A nanobody against a TPM domain protein

The target is a TPM domain-containing protein from Betaproteobacteria, possibly a single domain of it: MLQLWIRWLRHRWADDAVRQLPSGLSDRLAAHVRRGERTHSGEIRVSIESALPGSYLLQSAGMKTLVRQRAVDEFSRLRVWDTEYNNGVLIYLCLAERAIELVADRGIQHKVDDTYWAELIGTLGESLQAGRWETGLCTAIDAVSQTLQTHFPLASGQHNPNELSDTPSIR

The starting binder is a nanobody: QVQLQESGGGLVQAGGSLRLSCAASGSSISDLTVGWYRQAPGKQREFVAISFGSRTHYAGSVKGRFTISRDNAKNTVYLQMNSLEPEDTAVYYCNVIRNGENYWGQGTQVTVSA

The site is largely helical, taking in target residues H32 to T39, T115 to E126 and T135 to Q149, along with D113 in a loop. Numbering runs sequentially along each chain and follows no antibody scheme. Mutations are always in the binder, and the partners they touch belong to the target. All structures and binding effects here are model predictions, so experiments might show otherwise.

The first mutant is F52L+I97F. In CDR2, F52 lies against Y116, E119, L120, T123 and A143, while I97 in CDR3 rests on D142 and Q146. With this pair, the modelled complex seems more tightly bound, and the mutant becomes the current lead. L52 keeps the packing on Y116, E119 and L120 and a backbone hydrogen bond to T123, and F97 extends to S145. Binder D31 gains a backbone hydrogen bond to T139, while binder Y37 loses Q146. The ring at 97 may cover the helix better, but neither mutation can be credited separately.

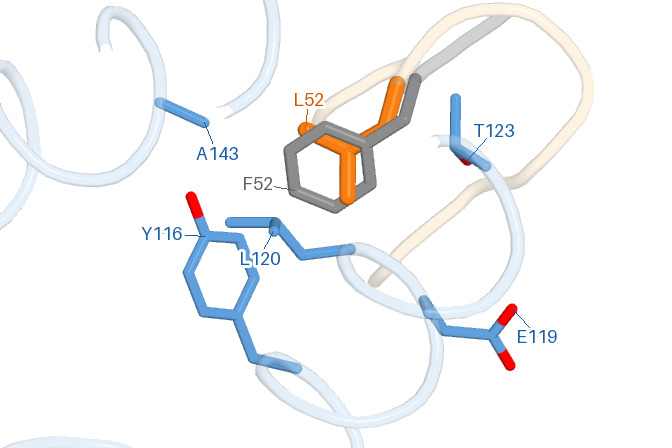
F52L beside target Y116, E119, L120, T123 and A143, with the old side chain gray, the new one orange and target residues blue. Here and below, any dashes link polar atoms that lie close in one sampled model; a bond that most other predictions lack is treated as absent in the text.

F97W+G100S alters that ring, which covers D142, S145 and Q146, and a CDR3 glycine that grazes R35, G36, T39 and Q149. The variant is predicted to bind much worse, and no dependable binding mode emerges. Both replacements add bulk, so crowding is plausible.

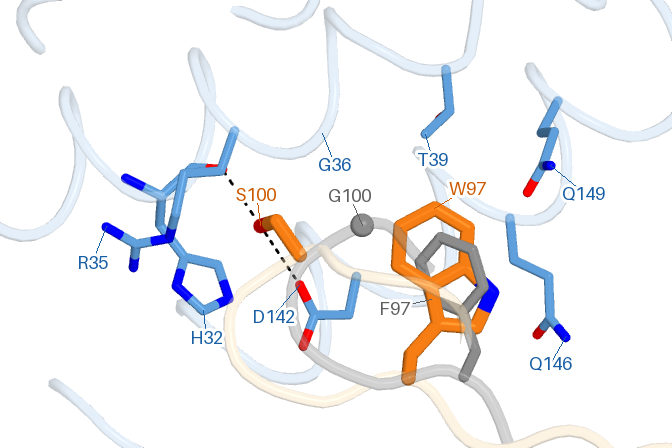
F97W and G100S with target H32, R35, G36, T39, D142, Q146 and Q149.

In G53D+N99M, the original residues make only glancing contact, G53 with T123 and N99 with H32 and R35. Applied to the current lead, the pair yields a far looser predicted binder whose placement is uncertain. Such light contacts do not explain the loss.

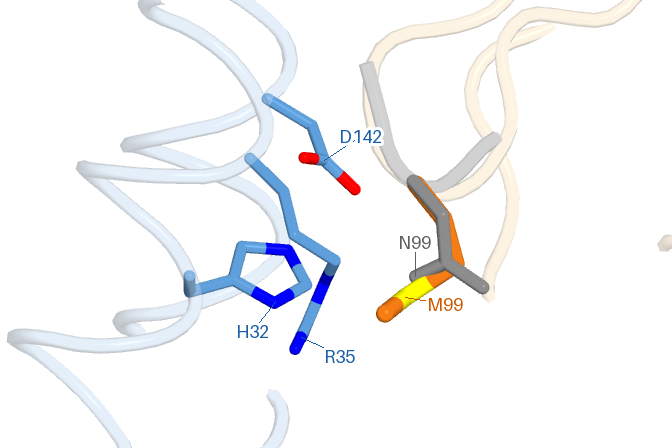
N99M, laid onto the earlier design's pose, with target H32, R35 and D142.

I50L+F97L changes a CDR2 residue that brushes Y116 and Q146, together with the ring over D142, S145 and Q146. The computed complex seems much more loosely bound, with no reliable arrangement of the partners. Both positions stay hydrophobic, which suggests that shape matters at one or both.

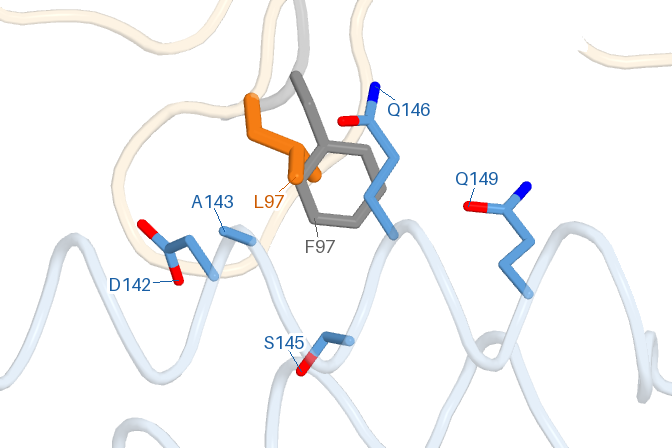
F97L with target D142, A143, S145, Q146 and Q149.

N99D+N102S modifies CDR3, where N99 skims H32 and R35, and N102 hydrogen-bonds to Q146 and Q149. This variant is predicted to bind about as well, and the current lead stays. D99 makes a backbone hydrogen bond to R35, and S102 keeps the bond to Q149 but not Q146. Binder N95 picks up Q146, while binder D31 loses T135 and T139. The gains and losses may simply cancel.

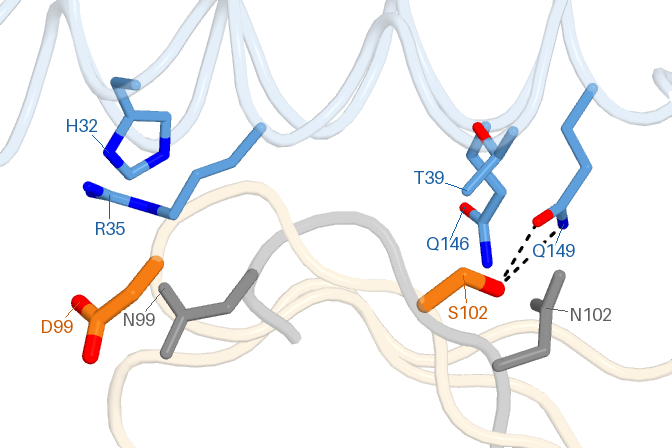
N102S and N99D with target H32, R35, T39, Q146 and Q149.

I50L is next made alone, at the edge of Y116 and Q146. It yields a far looser binder in the prediction, without a trustworthy pose. This mutation is therefore enough to account for the I50L+F97L result, leaving the effect of F97L unknown. The faint contacts offer no explanation, though isoleucine's branching near the backbone may help support CDR2.

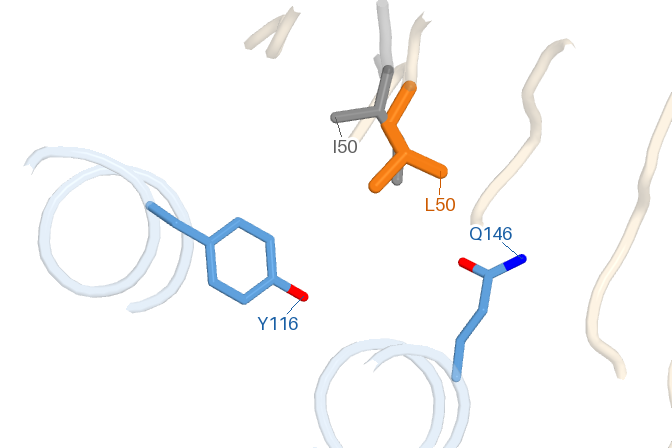
I50L with target Y116 and Q146.

R55H+T56N changes adjacent CDR2 residues. R55 lies along E119, G122 and T123 and forms salt bridges with E119 and E126, whereas T56 only grazes E119. With these mutations, the modelled complex seems more loosely bound. H55 still touches E119 and T123, but the salt bridges disappear, and N56 remains peripheral. Histidine is shorter and mostly uncharged, so it probably serves the glutamates less well, although N56 could also contribute.

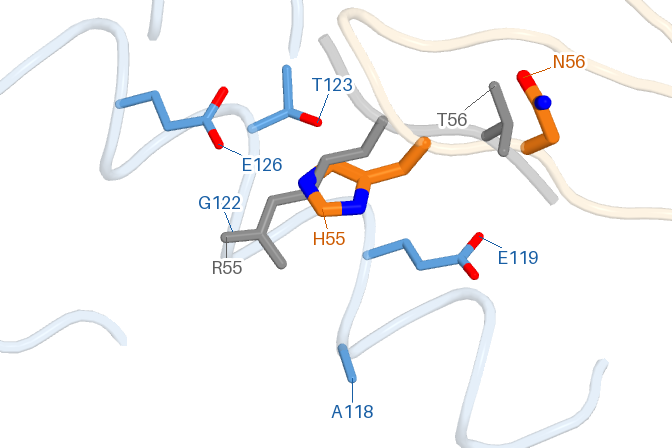
R55H and T56N with target A118, E119, G122, T123 and E126.

T56A+F97M replaces the threonine near E119 and the ring on D142, S145 and Q146. The variant is predicted to bind worse. A56 stays marginal and M97 reaches the same partners as phenylalanine, while binder L52 slips off L120. A flexible chain may cover this surface less effectively than a rigid ring, but the role of T56A is unresolved.

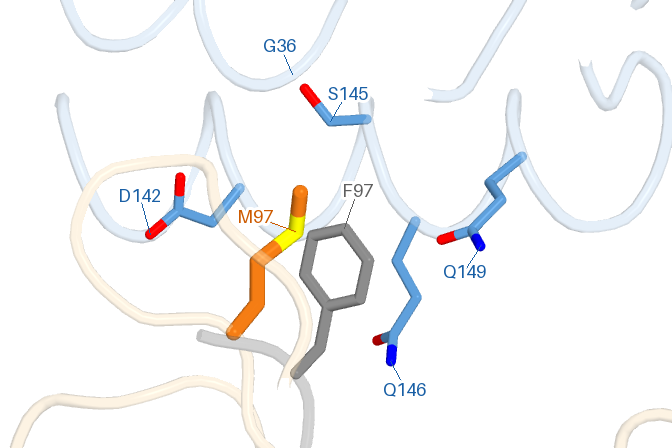
F97M with target G36, D142, S145, Q146 and Q149.

L52T changes the leucine that nestles against Y116, E119 and L120 and bonds through its backbone to T123. It yields a much looser predicted binder that cannot be placed with confidence. Both phenylalanine and leucine fit here, so threonine is probably too short and polar for the patch around Y116 and L120.

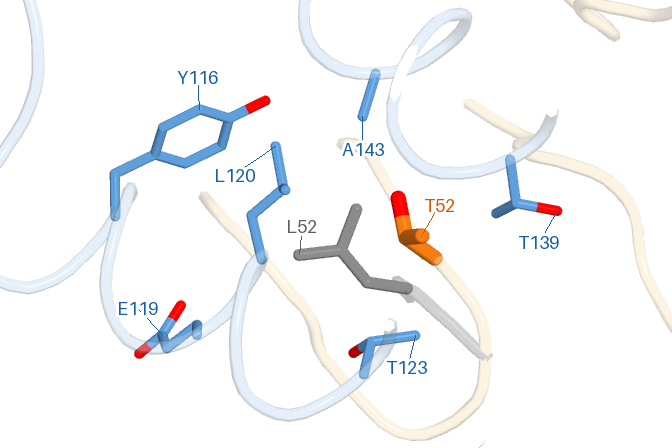
L52T with target Y116, E119, L120, T123, T139 and A143.

F97N puts a small amide in place of the ring over D142, S145 and Q146. The computed complex seems far more loosely bound, and its geometry is unreliable. Although those partners are polar, they apparently favor a broad nonpolar face lying across them over a potential hydrogen-bonding group.

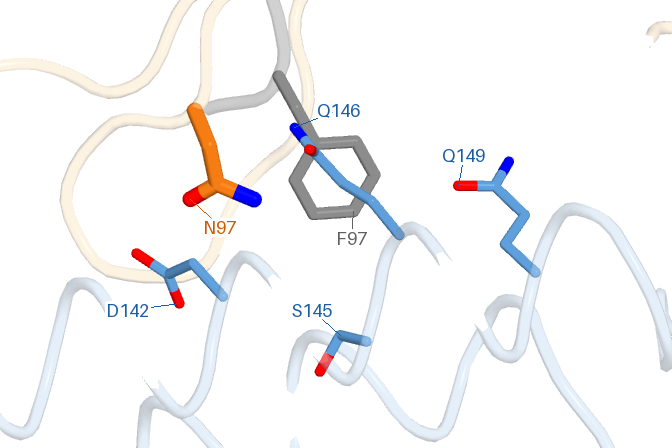
F97N with target D142, S145, Q146 and Q149.

N102R replaces the asparagine bonded to Q146 and Q149. The variant is predicted to bind much worse, with no well-defined pose. Arginine can also donate hydrogen bonds, but its length and charge may be hard to accommodate beside these neutral glutamines.

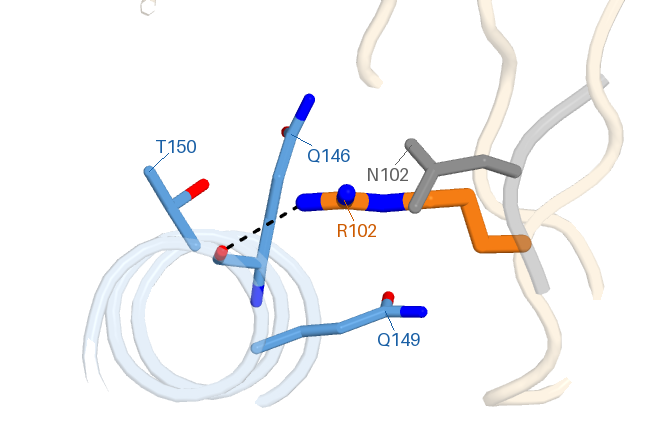
N102R with target Q146, Q149 and T150.

T56S+N99D changes two lightly engaged residues, T56 near E119 and N99 near H32 and R35. The pair yields a tighter predicted binder and becomes the current lead. D99 now lies against R35 and forms a salt bridge with it, S56 still only brushes E119, and binder L52 loses its backbone bond to T123. The charge pair is the likeliest cause, but N99D brought no net gain alongside N102S, so its benefit may depend on context.

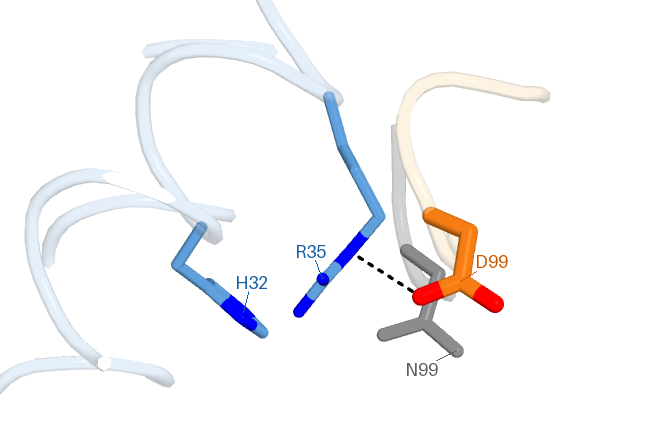
N99D with target H32 and R35.

G53E+N102L alters the glycine near T123 and the asparagine bonded to Q146 and Q149. With this pair, the modelled complex seems more loosely bound. E53 gains a hydrogen bond to S127 and a salt bridge with R132, while L102 merely rests on Q149. Binder D31 again loses T135 and T139. The forfeited hydrogen bonds may outweigh the new ones, a reminder that an added salt bridge guarantees nothing.

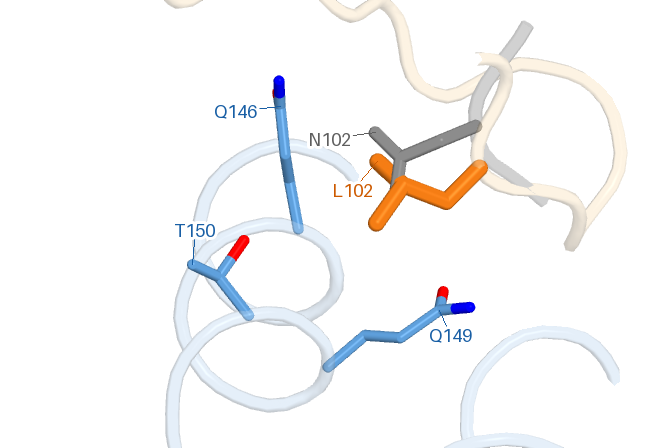
N102L with target Q146, Q149 and T150.

F97Q+G100Q replaces the ring on D142, S145 and Q146 and the glycine whose backbone now bonds to T39 and Q149. The variant is predicted to bind far worse and finds no convincing pose. Glutamine at 97 may share asparagine's drawback, and a side chain at 100 may obstruct the close approach of the loop.

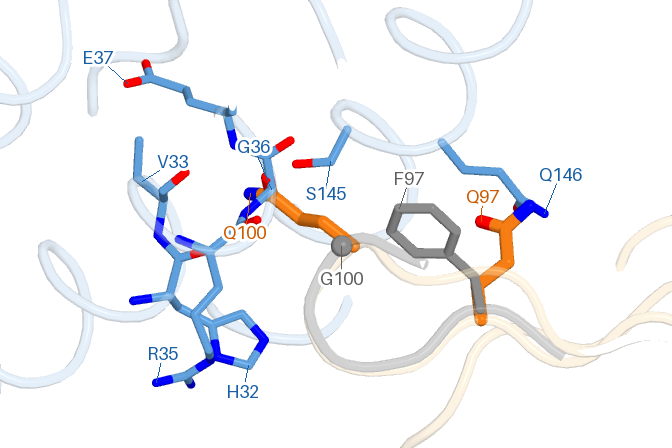
G100Q and F97Q, laid onto the earlier design's pose, with target H32, V33, R35, G36, E37, S145 and Q146.

L52E changes the leucine now lying against Y116, E119, L120 and T123. It yields a much looser binder in the prediction, again of uncertain placement. A carboxylate here would probably be partly buried and close to E119, which fits the preference for a hydrophobic residue suggested by L52T.

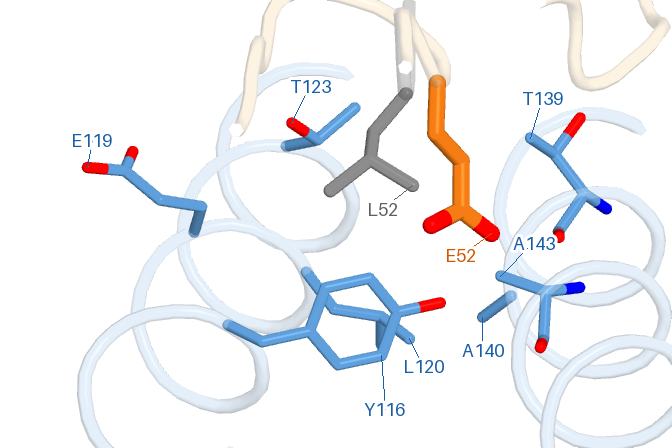
L52E, laid onto the earlier design's pose, with target Y116, E119, L120, T123, T139, A140 and A143.

T33N changes a CDR1 residue in faint contact with T139, A143 and Q146. The computed complex seems more tightly bound, and the mutation is kept. N33 hydrogen-bonds to the backbone of T139, plausibly because its amide reaches farther than threonine's hydroxyl. Binder L52 regains its bond to T123 and binder D99 gains one to H32, although the bonds from binder G100 to T39 and binder N102 to Q146 are lost.

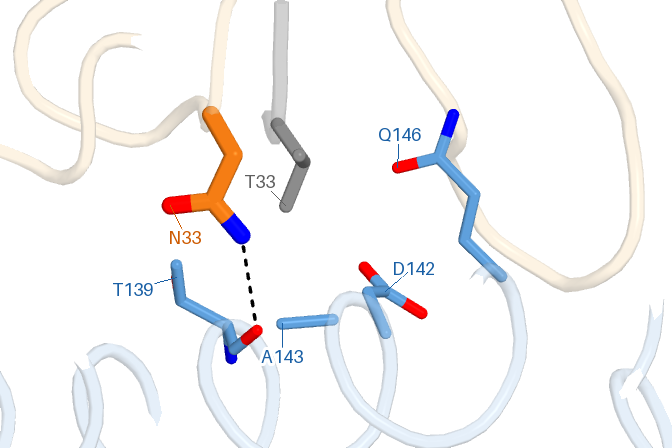
T33N with target T139, D142, A143 and Q146.

The best design carries T33N+F52L+T56S+I97F+N99D. It has a confidently modelled interface and is predicted to bind far better than the starting nanobody: QVQLQESGGGLVQAGGSLRLSCAASGSSISDLNVGWYRQAPGKQREFVAISLGSRSHYAGSVKGRFTISRDNAKNTVYLQMNSLEPEDTAVYYCNVFRDGENYWGQGTQVTVSA

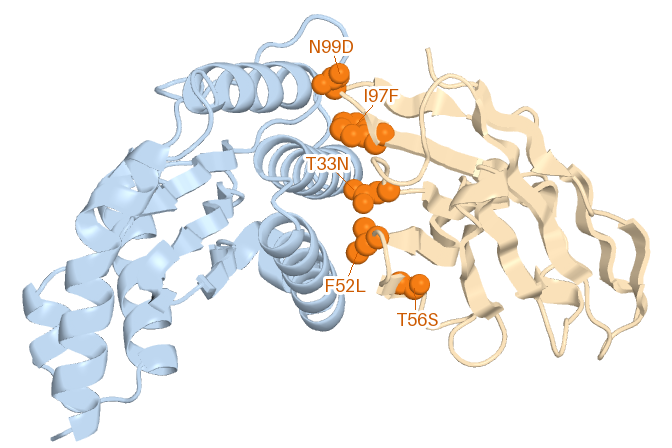
The whole final complex, with the target pale blue, the binder pale orange and side chains that differ from the start as orange spheres.

The predictions favor a binder with hydrophobic anchors flanked by well-matched polar groups. Binder position 52 suits leucine against target Y116, E119 and L120, and position 97 suits phenylalanine across target D142, S145, Q146 and Q149. Around these anchors, the favored design pairs binder R55 with target E119 and E126, and binder D99 with target R35 and H32, despite the nearby like charge of target D142. Compact amides at binder positions 33 and 102 bond to the target's T139 backbone and Q149, respectively.

The predictions disfavor polar or charged replacements at either anchor, arginine at binder position 102, and even the conservative change of binder I50 to leucine. Binder G53 and G100 are prudently left alone, although the evidence for both comes only from double mutants.